Antibody Fv design against acetyl-coenzyme A synthetase

Target, acetyl-coenzyme A synthetase: MDDVIKSSGYRIGPFEVESALMEHPAVLECAVTPVPDPARGQAIKATVVLTKEYSPSEELIKELQVYVKKATAPYKYPRIIEFTEALPKTVSGKIKRAVIRERDRLAYEQLS

Starting Fv, numbered sequentially along each chain: VH: QVQLQQSDAELVKPGASVKISCKASGYDITSSFHHWAKQKPEQGLEWIGYIIYGSGLFKYNEKFKGKATLTADKSSSTAYMQLNSLTSEDSAVYFCKRTAKDHWGQGTTLTVSS VL: DIQMTQSPASLSVSVGETVTITCRASENVGKFFAWYQQKQGKSPQLLVYAASNLADGVPSRFSGSGSGTQYSLKINSLQSEDFGSYYCQHLTIFSATFGGGTRLEIK

The predicted pose of the binder on its target:
Amino acid sequence: MDDVIKSSGYRIGPFEVESALMEHPAVLECAVTPVPDPARGQAIKATVVLTKEYSPSEELIKELQVYVKKATAPYKYPRIIEFTEALPKTVSGKIKRAVIRERDRLAYEQLS
Amino acid sequence: QVQLQQSDAELVKPGASVKISCKASGYDITSSFHHWAKQKPEQGLEWIGYIIYGSGLFKYNEKFKGKATLTADKSSSTAYMQLNSLTSEDSAVYFCKRTAKDHWGQGTTLTVSS
Amino acid sequence: DIQMTQSPASLSVSVGETVTITCRASENVGKFFAWYQQKQGKSPQLLVYAASNLADGVPSRFSGSGSGTQYSLKINSLQSEDFGSYYCQHLTIFSATFGGGTRLEIK
């Protein structure tokens, strides 16, 4: 239950957003986590590893956001998409979303 | 003490590229945000983007997409900003900065002139 | 993208006066908000972080206030060294936006 993202009064499951992103041919793997957002409570952030055929770009970010809106709902798209070469994983290969959340939390603390 | 020392002023021709450096001391550059800003006298400060070298996180202001490329070199404790396809609109002072609470670098003046 | 509307663009005032500079954000930015002072030919210097906290070494005649979308910087009893430019900024780990700036000039 701690994985639920609370944005604009909605409760959003990260797996639904991740599943939608994974349908796009550009996405090799992704992790969806919340970040602070004063206007919305939390914002949806996706950390995305691209397939080798795609390169990071603002155009690709907008394309992925539109795709998720269409595949789920307008309030469920990730407002923030960050590209990375690899996601943090356990020795068994499970994505360590808590590492991403904690790193982002610490980075936001540096701003305040 | 944290210090950010930027490279010297540059005079370059249109169409060229330039790479501005920001040498950091007093912290591990791979764990910190490196922001860059542009300032023309008539336009004030414009944010260019940031990089957190060690985590792979980055973000560019849409205006500077394709214009600026941010990198960092851990071994030299230096952050870099490369500006491509220079025009007179790129003539400005460019600043690097670590975090909201830290000092800015001293600025690097870029003049693009034929 | 968040827009920051700063006003006034310039002020001509005398030493000893009290000045208020305002900044409006296009949406609630909470405490992700800062004020900077920039003297001519120098780098910007942090005055206020997290909307209302004075940075180290900043005189108590400066104060920041506001929340949500409306923010103000107040300078009580202006000193000669306070002339220059002032900028508001919204900053997160994913984006940053400066206000247009306010030039504070001696009358």

All structures and binding effects here, however plausible, are computed predictions rather than measurements.

1. Light-chain I93->L changes a CDR-L3 residue that rests against target A107, Y108 and L111. The mutant is predicted to bind better than the starting design and becomes the baseline. Leucine keeps Y108 and reaches target I80, while the backbones of heavy-chain S31 and A100 gain hydrogen bonds to target Q110. Moving the branch point probably seats this hydrophobic side chain better.

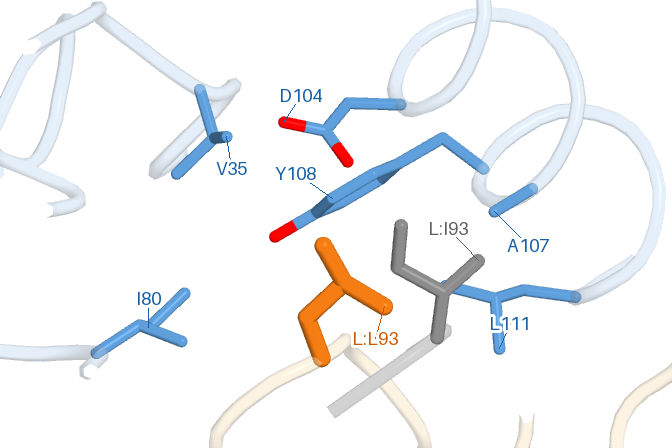
Light-chain I93->L, old side chain gray and new orange, with target residues including I80, A107, Y108 and L111 in blue. In every panel, a dashed line is a polar contact in that particular model; only those that persist from model to model count as bonds in the text.

2. Consider light-chain G30->T, at a CDR-L1 glycine that grazes target P38. It makes predicted binding far worse. No reliable pose emerges, so the cause is uncertain, but the loop may need glycine's small size or backbone freedom.

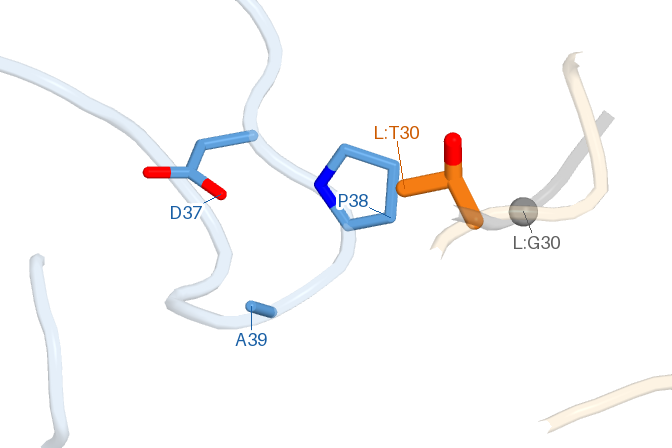
Light-chain G30->T, overlaid on the earlier pose beside target D37, P38 and A39.

3. Heavy-chain F58->V removes a CDR-H2 ring that lies against target E58 and I61. This mutant falls far short of the baseline in modelled binding. Valine makes no lasting contact, and the backbone hydrogen bond between heavy-chain G56 and target F83 disappears. It seems too short to reach the target helix and steady the loop.

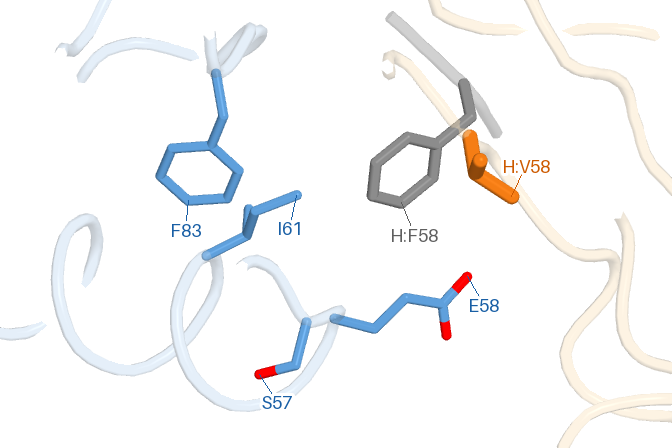
Heavy-chain F58->V with target S57, E58, I61 and F83.

4. Heavy-chain Y53->E puts an acid at a CDR-H2 position with no persistent target contact. Built into the baseline, it is expected to leave binding about the same. Glutamate also finds no partner, which suggests that neither ring nor charge matters much here.

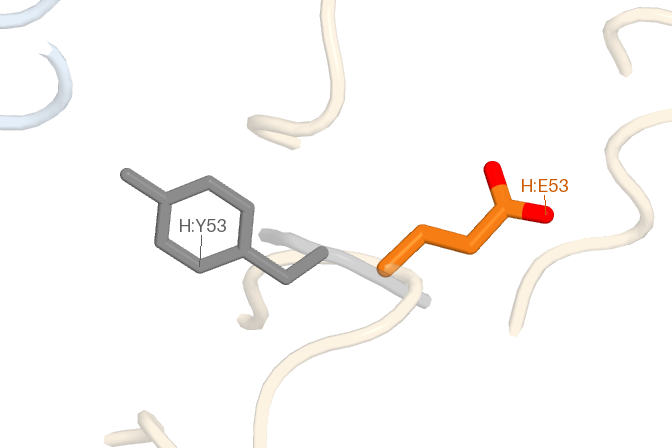
Heavy-chain Y53->E, with the old binder overlaid on the new pose and no target residue near enough to draw.

5. Light-chain V29->F enlarges a CDR-L1 residue that only brushes target P38. The replacement badly hurts predicted binding, and the complex cannot be placed with confidence. The ring may crowd the loop that faces P38.

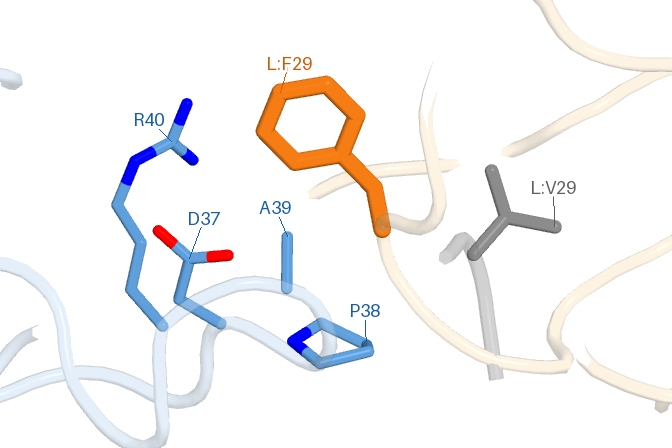
Light-chain V29->F, overlaid on the earlier pose beside target D37, P38, A39 and R40.

6. Light-chain F94->S removes a CDR-L3 ring touching target D37, A43 and I80. The mutant is predicted to perform on par with the baseline and is not kept. Serine retains only I80, but contacts appear elsewhere, including heavy-chain L57 with target K45. These may offset the loss, or the ring may contribute little.

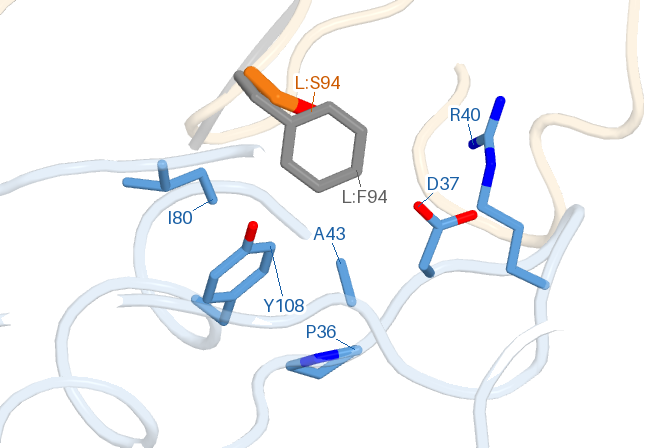
Light-chain F94->S with target residues including D37, A43 and I80.

7. Consider light-chain T92->Y, where the CDR-L3 threonine sits against target Y108. Computed binding is much worse. With no dependable pose there are no contacts to explain this, though a tyrosine ring may simply not fit.

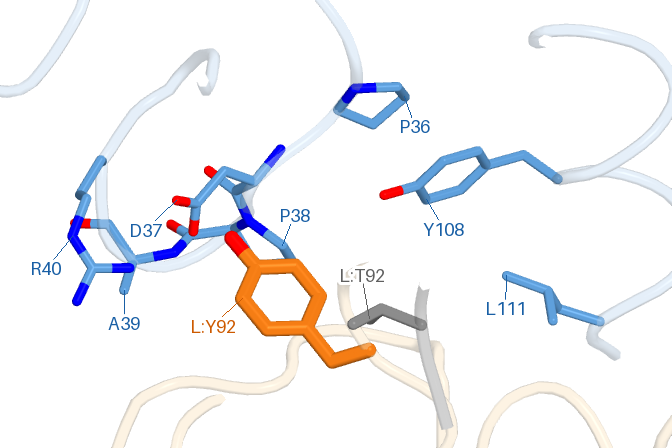
Light-chain T92->Y, overlaid on the earlier pose near target P36 through R40, Y108 and L111.

8. Heavy-chain I52->E adds charge at a CDR-H2 position that has no stable contact with the target. This mutant is predicted to underperform the baseline by a wide margin. Glutamate only skims target R103, forming no salt bridge, and heavy-chain G56 loses its backbone bond to target F83. The isoleucine may support the loop's shape in a way a charged residue cannot.

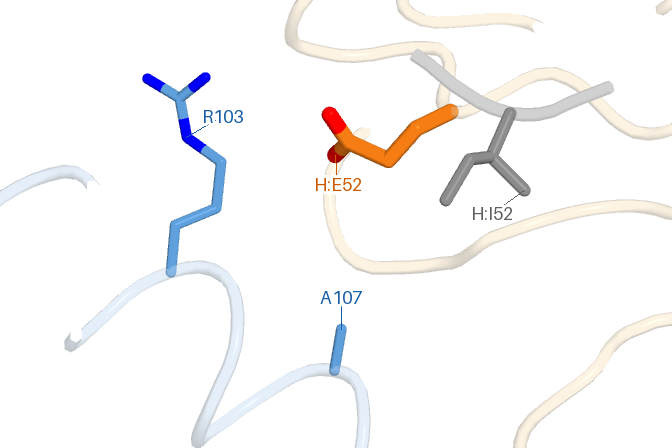
Heavy-chain I52->E with target R103 and A107.

9. Heavy-chain L57->S shrinks a CDR-H2 residue lying against target E82. Introduced into the baseline, it roughly preserves predicted binding and is not carried forward. Serine still touches E82 and hydrogen-bonds to the backbone of target F83. The pose shifts, adding a salt bridge from heavy-chain E62 to target K62 but breaking the hydrogen bonds from heavy-chain S31 and G56 to target Q110 and F83. Gains and losses apparently cancel.

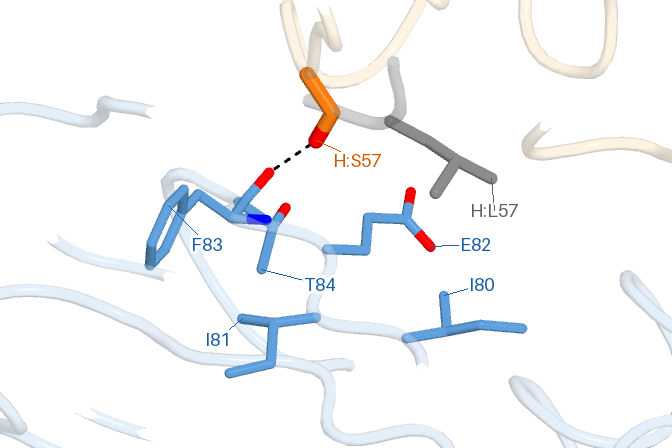
Heavy-chain L57->S with target I80 through T84.

10. Heavy-chain S55->R lengthens a CDR-H2 residue that makes no consistent target contact. The replacement helps predicted binding and joins the baseline. Arginine forms salt bridges with target E82 and D104 and lies along target R103. Pairing with these acids probably outweighs repulsion from nearby target K45, as well as the lost contacts of light-chain F32 and T92 with target P36 and Y108.

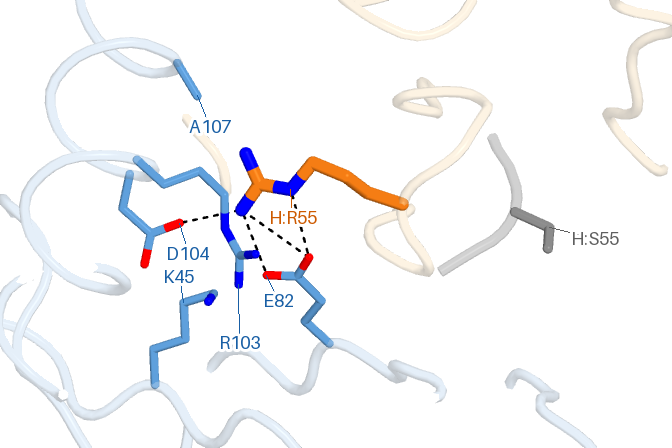
Heavy-chain S55->R, with the old binder overlaid on the new pose, near target K45, E82, R103 and D104.

11. Heavy-chain R55->Y exchanges the arginine bridging target E82 and D104 for a neutral ring. The mutant is predicted to bind less well than the baseline. Tyrosine leans on target R103 and A107, but this packing seems a poor substitute for the salt bridges. The backbone of heavy-chain Y60 also loses its hydrogen bond to target E58.

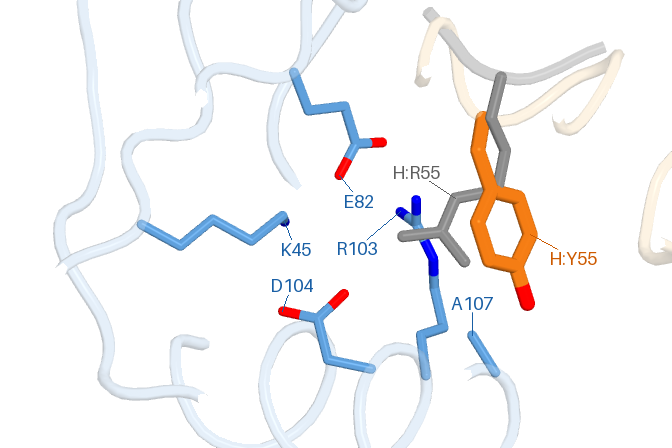
Heavy-chain R55->Y with target K45, E82, R103, D104 and A107.

12. Consider light-chain K31->L, at a CDR-L1 lysine that just reaches target S112. Modelled binding hardly changes, and the baseline keeps lysine. Leucine makes the same glancing contact, so the charge at this edge position appears unimportant.

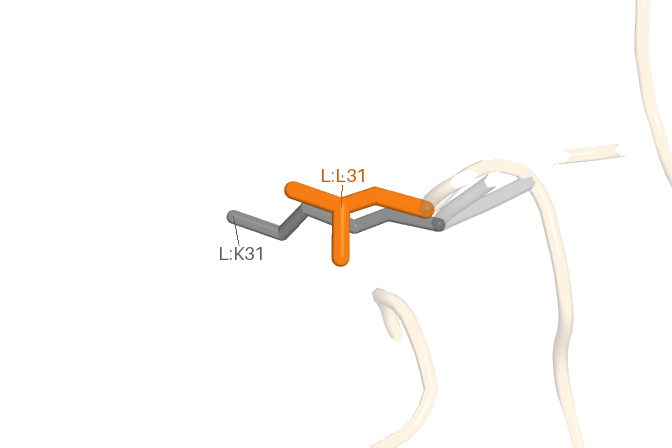
Light-chain K31->L, with no target residue close enough to draw.

13. Heavy-chain R55->I puts a branched hydrophobic residue in place of the arginine that contacts target E82, R103 and D104. This mutant trails the baseline in predicted binding. Isoleucine touches only E82 and cannot pair with its charge. Together with the tyrosine result, this suggests that arginine's advantage lies in charge and reach.

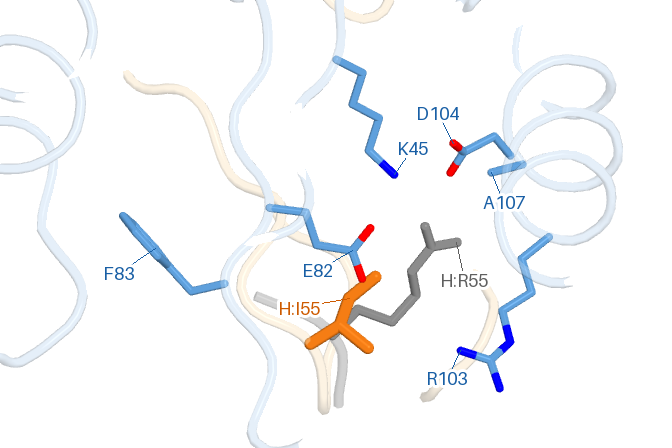
Heavy-chain R55->I with target residues including E82, R103 and D104.

14. Heavy-chain Y53->P replaces the CDR-H2 tyrosine that lacks a regular target partner. Engineered into the baseline, it tightens predicted binding and is kept. Proline has no regular partner either, and light-chain L93 loses a contact with target L111, so contacts do not explain the gain. Since glutamate here is neutral, proline's restraint of the backbone is a likelier cause than removal of the aromatic ring.

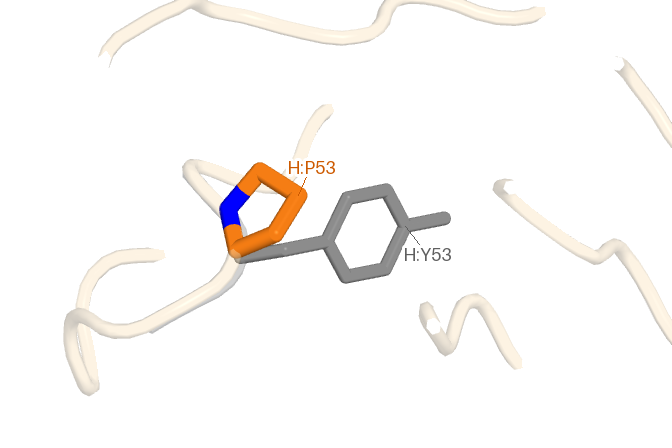
Heavy-chain Y53->P, with no target residue close enough to draw.

15. Light-chain V29->I adds a carbon to the valine that lightly touches target P38. The replacement hurts predicted binding. Isoleucine touches P38 just as lightly, while light-chain L91 loses contact with target L111. As phenylalanine fares poorly too, space at this position is probably tight.

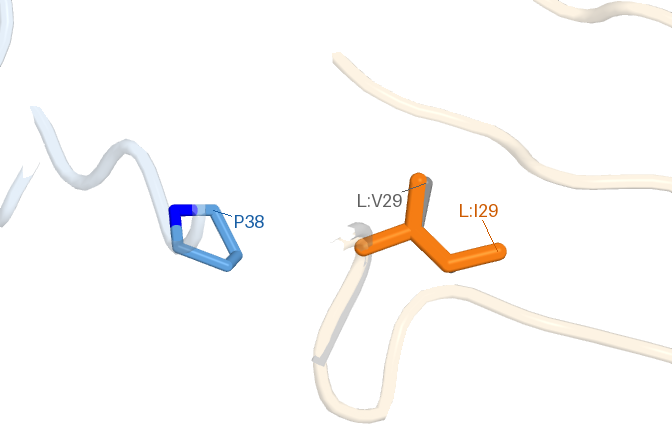
Light-chain V29->I with target P38.

The best design is mutant 14, which carries light-chain I93->L + heavy-chain S55->R + heavy-chain Y53->P and is predicted to bind far better than the starting Fv, with a confidently modelled interface.

Final sequence: VH: QVQLQQSDAELVKPGASVKISCKASGYDITSSFHHWAKQKPEQGLEWIGYIIPGRGLFKYNEKFKGKATLTADKSSSTAYMQLNSLTSEDSAVYFCKRTAKDHWGQGTTLTVSS VL: DIQMTQSPASLSVSVGETVTITCRASENVGKFFAWYQQKQGKSPQLLVYAASNLADGVPSRFSGSGSGTQYSLKINSLQSEDFGSYYCQHLTLFSATFGGGTRLEIK

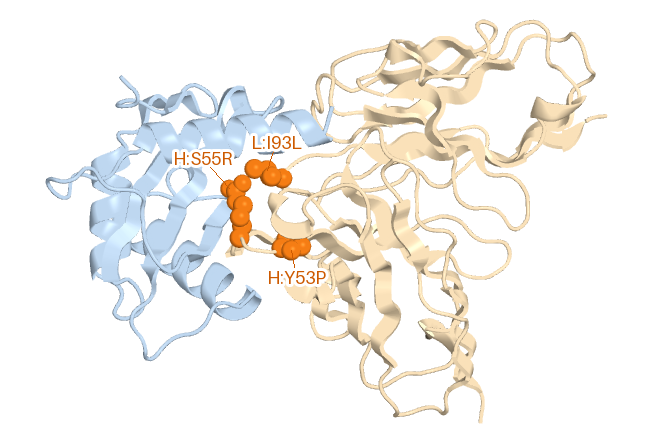
The final complex, with the target pale blue, the binder pale orange and the side chains that differ from the start as orange spheres.

Against this target, the predictions favor a long, positive side chain at heavy-chain 55 to pair with target E82 and D104, and a large aromatic one at heavy-chain 58 against target E58, I61 and F83. In the same loop they favor isoleucine over glutamate at heavy-chain 52 and proline at 53, probably for shape, along with a hydrogen bond to the backbone of target F83. At light-chain 93, leucine suits the hydrophobic patch of target V35, I80 and Y108. The modelled interface also includes heavy-chain backbone bonds to target Q110, light-chain E27 and N28 along target P38 to R40, and light-chain F32 against target Y108 and L111, though no mutant tests these directly.

Light-chain 31 and 94 and heavy-chain 57 tolerate the replacements tried. The predictions argue against added bulk at light-chain 29, 30 and 92, an acid at heavy-chain 52, a short side chain at heavy-chain 58 and loss of the positive charge at heavy-chain 55.